Antibody substitutions against ribosomal protein uL14m

An arginine stood beside an isoleucine on one strand of the target, placing a long, positively charged side chain next to a branched, nonpolar one. The target was large ribosomal subunit protein uL14m from Schizosaccharomyces pombe, and the binder was an antibody Fv.

Target sequence: MIGLKGILKVIDNSGATLAECIRVVRAGKFASLGDEVVVVVKKARSGSSVTAANKVKRGDIHHAIIVRTKSPVRRPDGRYVRFDDNACVLVNKECEPLGTRILSVVANELRTKHHTKIASLAPRTI

Starting design: VH: QVQLVQSGAEVKKPGASVKVSCKASGYTDDNLLIHWVRQAPGQGLEWMGYILIDDDGTKYNEKFKGKATMTSDTSASTAYMELSSLRSDDTAVYYCARSNDDYFETLDYWGQGTTVTVSS VL: DIVMTQSPSTLSASVGDRVTITCKASQSLSGTDAWYQQKPGKAPKLLISDGSNLQSGVPSRFSGSGSGTEFTLTISSLQPDDFATYFCQQWYNNRTTFGQGTKLEIK

All structures and effects on binding came from computation, and none was measured. HC and LC mark residues of the binder's heavy and light chains, numbered sequentially along each chain. Each candidate was made from, and compared with, the best design so far, called the reference. The first reference was the starting design, which could not be placed reliably on the target.

1. HC D30V replaced an aspartate in CDR-H1 whose partners were unknown. The substitution was predicted to be neutral and was not kept. The candidate also lacked a dependable pose, so contacts could not explain the result.

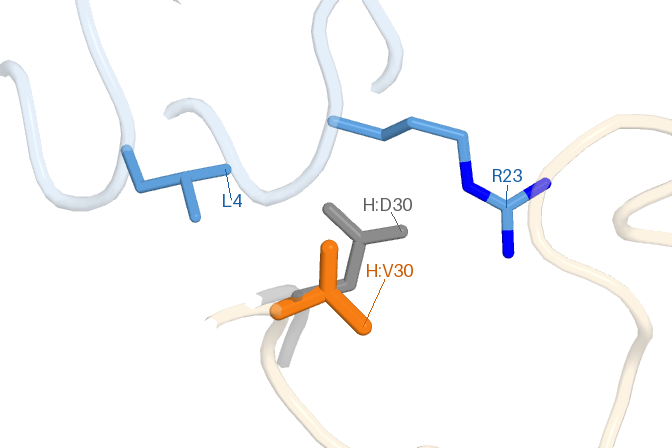
HC D30V with target L4 and R23, showing the old side chain in gray, the new one in orange and target residues in blue. Each close-up shows one of several predicted models, with close polar atoms joined by dashes; some don't hold up in repeat predictions, and the text doesn't count them.

2. HC Y50D in CDR-H2 came together with LC T32W in CDR-L1, and neither old residue had assignable contacts. The pair was predicted to destabilize the complex, and the reference stood. The pose remained uncertain, and the effect of trading a ring for a charge could not be separated from that of adding a bulky tryptophan.

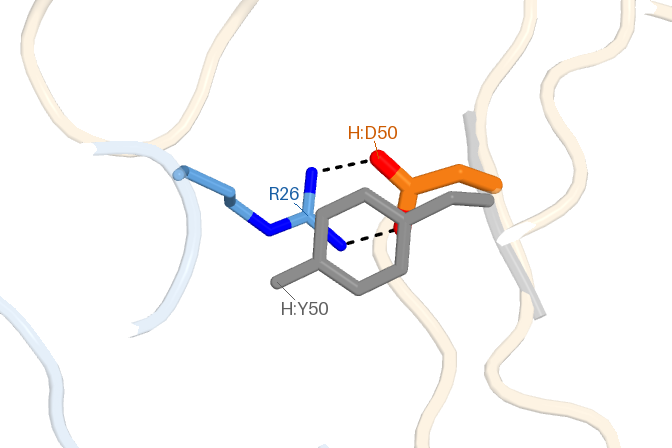
HC Y50D with target R26, the old binder superimposed on the new pose.

3. HC Y103D exchanged a CDR-H3 tyrosine, again without known partners, for aspartate. Predicted to be deleterious, it was dropped. Losing aromatic surface or adding charge to an already acidic loop may have been responsible, but there was no reliable pose to support either idea.

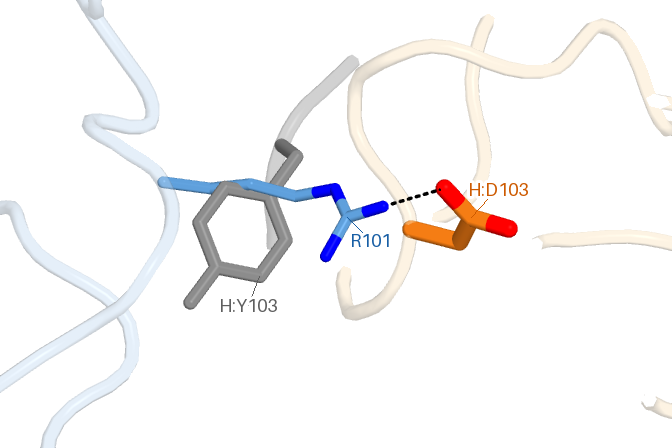
HC Y103D with target R101, the old binder superimposed on the new pose.

4. HC S99D and HC N100W altered adjacent polar residues of CDR-H3, whose contacts were likewise undefined. Together they were predicted to be probably deleterious, and the starting design remained the reference. This candidate had no settled placement either, leaving the cause open.

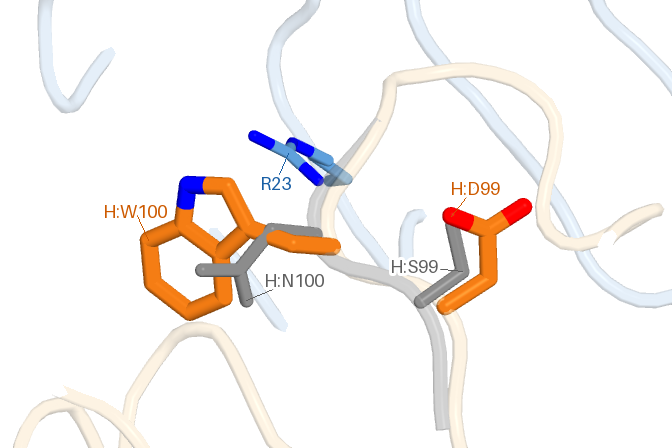
HC S99D and HC N100W with target R23.

5. HC D54N in CDR-H2, with HC D101V and HC D102I in CDR-H3, replaced three aspartates that had no established partners. The combination was predicted to stabilize the complex greatly and became the reference. A defined pose emerged, with HC V101 against target I22, R23 and V38. HC I102 lay on target R23 and V25 and hydrogen-bonded through its backbone to target H63, while HC N54 only grazed target K5. Branched nonpolar side chains probably suited this patch better than carboxylates, which are costly to bury, and even arginine offers a hydrocarbon stem for packing. No single substitution could be given the credit.

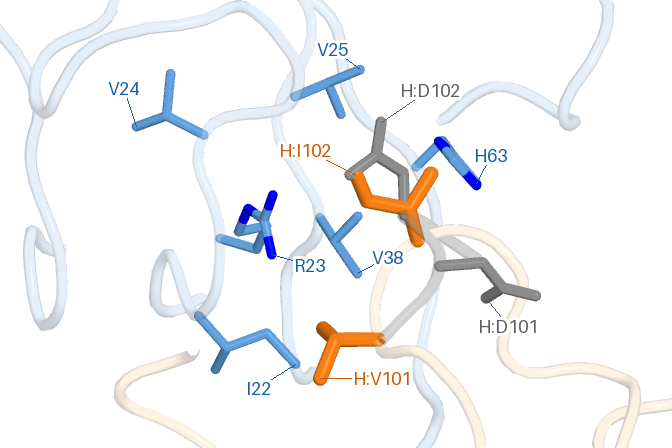
HC D101V and HC D102I with target I22, R23, V25, V38 and H63.

6. HC G57V added a side chain at a CDR-H2 glycine that had no persistent contact with the target. It was predicted to be beneficial and was carried forward. The valine rested on target V40 and G59, while a salt bridge between HC D55 and target K42 disappeared. The added nonpolar packing apparently outweighed the lost ion pair.

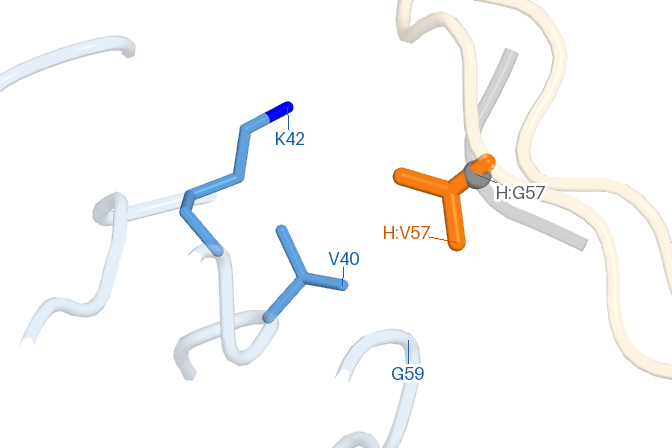
HC G57V with target V40, K42 and G59.

7. HC D29E, HC V101M and HC I102W enlarged three residues around target R23. HC D29 had formed a salt bridge with it, while the other two covered it along with target I22, V25 and V38. The set was predicted to be neutral and was not retained. HC E29 preserved the bridge, and HC W102 kept the backbone bond to target H63 while spreading onto target E36, V37 and V38. The light chain also gained contacts, but HC M101 no longer reached target V38, and HC V57 lost target V40. Gains and losses may have cancelled.

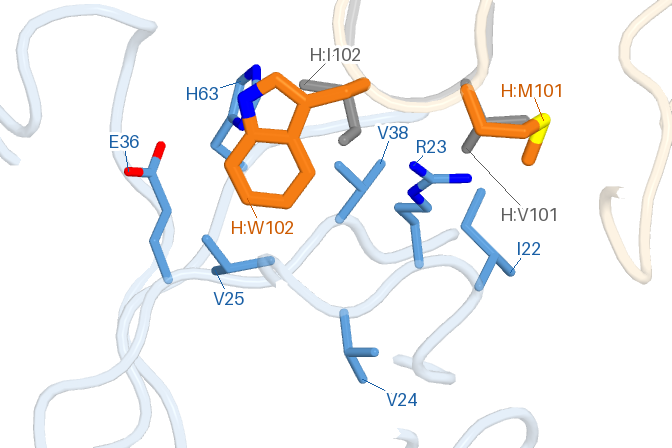
HC V101M and HC I102W with target I22, R23, V25, E36, V38 and H63.

8. HC I53H changed a CDR-H2 isoleucine that did not consistently touch the target. Predicted stability stayed about level, and the reference was unchanged. The histidine made no lasting contact either, which probably explained the tolerance. Elsewhere LC Y92 gained packing and a hydrogen bond with target N54, without evident benefit.

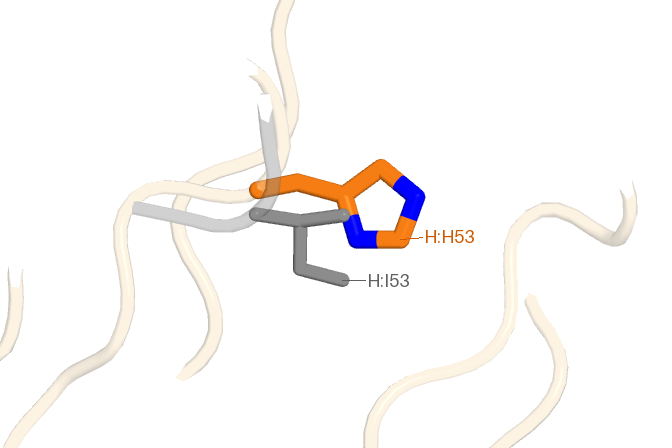
HC I53H, with no target residue near enough to be drawn.

9. HC L33I replaced a CDR-H1 leucine that lay against target I61. This exchange was predicted to be neutral, so leucine stayed. Isoleucine met the same partner, suggesting that the contact accepted either branching pattern in a nonpolar side chain of this size.

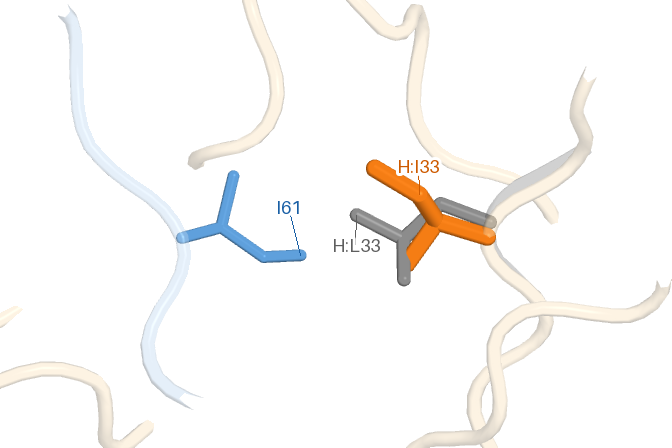
HC L33I with target I61.

10. HC D30T, HC N31E and HC F104Y were made together. HC D30 had rested on target L4, HC N31 had brushed target I22, and HC F104 had sat against target V38, I61, H62 and H63. The candidate was predicted neither to stabilize nor to destabilize the complex and was set aside. HC T30 still met target L4, and HC E31 packed on target I22. HC Y104 retained the ring's partners and added a hydrogen bond to the backbone of target I61. That bond may only have repaid the cost of taking a hydroxyl out of water.

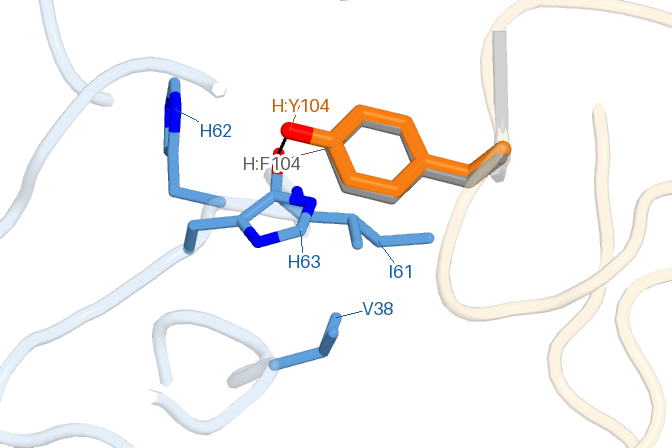
HC F104Y with target V38, I61, H62 and H63.

11. HC D55R reversed the charge of a CDR-H2 aspartate that sat near the similarly negative target E20. The predicted effect was neutral, and the reference held. Arginine formed a salt bridge with target E20, packed on target K5, E20 and I22, and hydrogen-bonded to the backbone of target C21. However, it also approached the positive target K5, and the bridge from HC D29 to target R23 was lost. One repulsion had plausibly been traded for another.

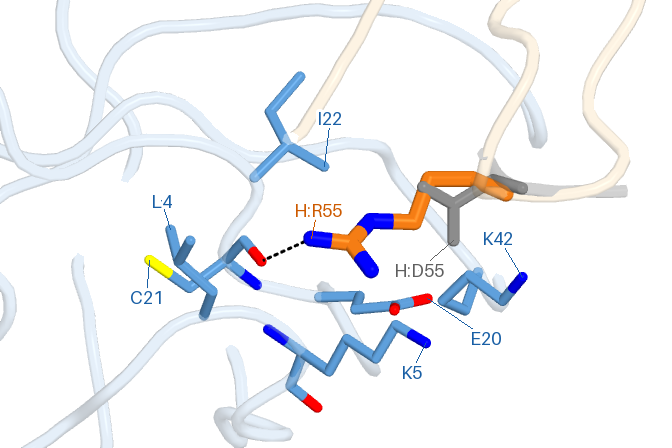
HC D55R with target K5, E20, C21, I22 and K42.

12. HC L52V was combined with HC D55R. The leucine had covered target I22 and V40, and the aspartate had been close to target E20. The pair was predicted to be neutral and was not adopted. The shorter valine only skimmed target V40 and I61. Arginine showed the same gains and drawbacks as before, adding contact with target V40 and a bond from its backbone to target K42, while the backbone of LC G31 bonded to target K93. These additions may have offset the thinner packing at HC 52.

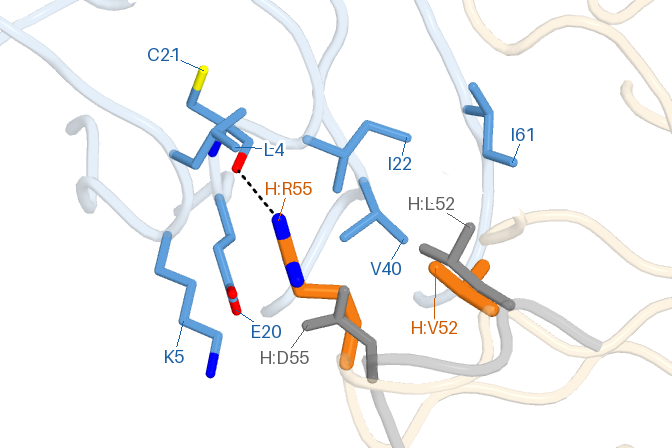
HC L52V and HC D55R with target K5, E20, C21, I22, V40 and I61.

13. HC N31T and HC D55F replaced the asparagine that lightly touched target I22 and the aspartate near target E20. They were predicted to stabilize the complex, and both entered the reference. HC T31 hydrogen-bonded to the backbone of target I22, and HC F55 lay across target K5, E20 and I22. An uncharged ring could presumably cover the stems of both charged residues while repelling neither, unlike aspartate or arginine. Neither substitution was tested alone, so their shares remained unknown.

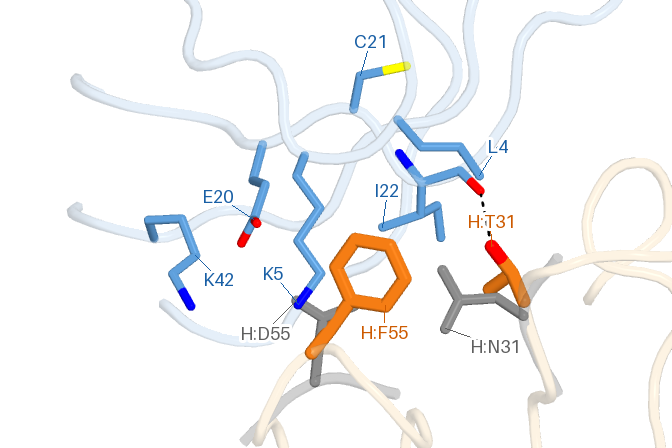
HC N31T and HC D55F with target L4, K5, E20, C21, I22 and K42.

14. LC D33G removed a CDR-L1 side chain that had no regular partner on the target. The removal was predicted to be neutral and was not kept. Glycine also stayed out of steady contact, suggesting that deleting an acid achieved little where it did not meet the target.

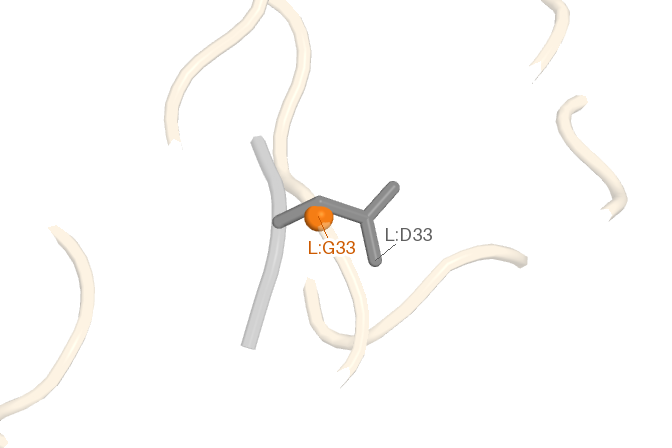
LC D33G, with no target residue within drawing distance.

15. HC T31S took a methyl group from the threonine bonded to the backbone of target I22. With predicted stability essentially unchanged, threonine remained. Serine made the same bond, so the methyl seemed dispensable. Nearby, HC D30 left target L4 and took over the salt bridge to target R23 from HC D29. HC L52 lost target I61, and the backbone of HC F55 gained a bond to target K42.

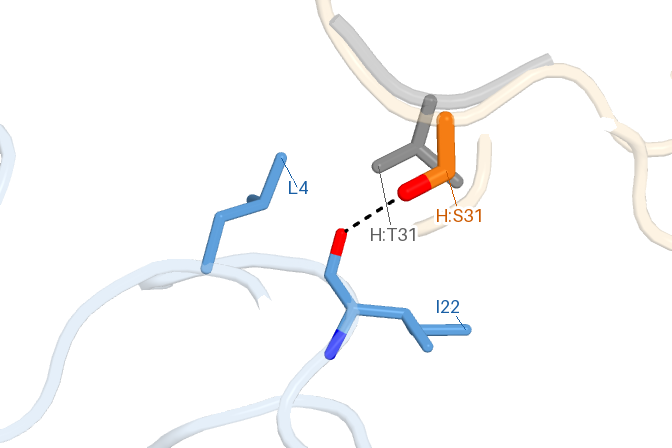
HC T31S with target L4 and I22.

16. LC D50Y replaced a CDR-L2 aspartate that formed a salt bridge with target K93. It was predicted to be neutral, leaving the reference in place. Tyrosine packed against the same lysine, and the backbone of HC F55 bonded to target K42. These contacts may have roughly compensated for the lost charge pair.

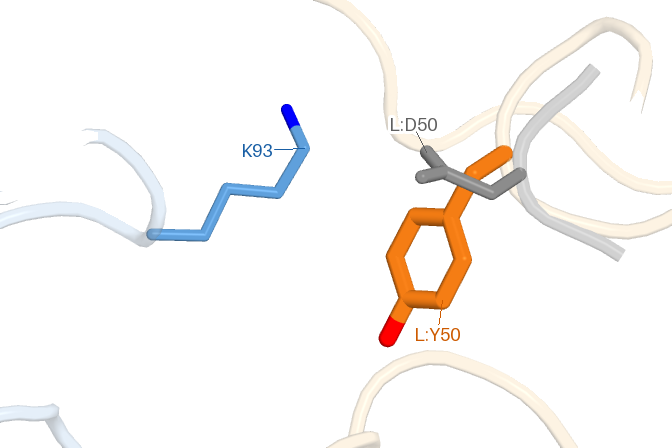
LC D50Y with target K93.

The best design overall was candidate 13, which carried HC N31T, D54N, D55F, G57V, D101V and D102I with an unchanged light chain. It had a confidently modelled interface and was predicted to form a far more stable complex than the starting design.

Final design: VH: QVQLVQSGAEVKKPGASVKVSCKASGYTDDTLLIHWVRQAPGQGLEWMGYILINFDVTKYNEKFKGKATMTSDTSASTAYMELSSLRSDDTAVYYCARSNVIYFETLDYWGQGTTVTVSS VL: DIVMTQSPSTLSASVGDRVTITCKASQSLSGTDAWYQQKPGKAPKLLISDGSNLQSGVPSRFSGSGSGTEFTLTISSLQPDDFATYFCQQWYNNRTTFGQGTKLEIK

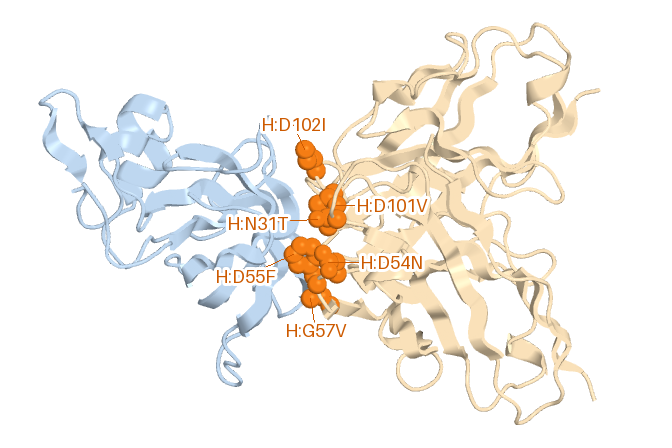
The whole final complex, with the target in pale blue, the binder in pale orange and side chains that differ from the start as orange spheres.

The predictions chiefly favored nonpolar cover for the target's strand residues I22, V38, V40 and I61. CDR-H3 supplied it through branched side chains at HC 101 and 102 and an aromatic ring at HC 104, supported by aliphatic residues at HC 33, 52 and 57 and by HC Y50. Valine at HC 57 was the only gain isolated by a single substitution. Near target K5 and E20, the favored combination was an uncharged ring at HC 55 with a small hydroxyl residue at HC 31 bonding to the target backbone.

Polar contacts completed the modelled interface. HC D29 paired with target R23, HC K59 with target D60, and LC T32 and D50 with target K93, while LC N94 hydrogen-bonded to target H62 and the backbone of target I61. The bridges from HC D29 and LC D50 appeared exchangeable for other contacts.

The predictions argued against extra acids in CDR-H3 and possibly at HC 50, although that evidence came from uncertain poses and only HC Y103D was tested alone. They gave no reward for reversing the charge at HC 55, for the set that enlarged HC 101 and 102, or for changing residues out of contact. What they favored was uncharged side chains fitted to the nonpolar face, with charges kept where an opposite partner was available and no like charge sat close by.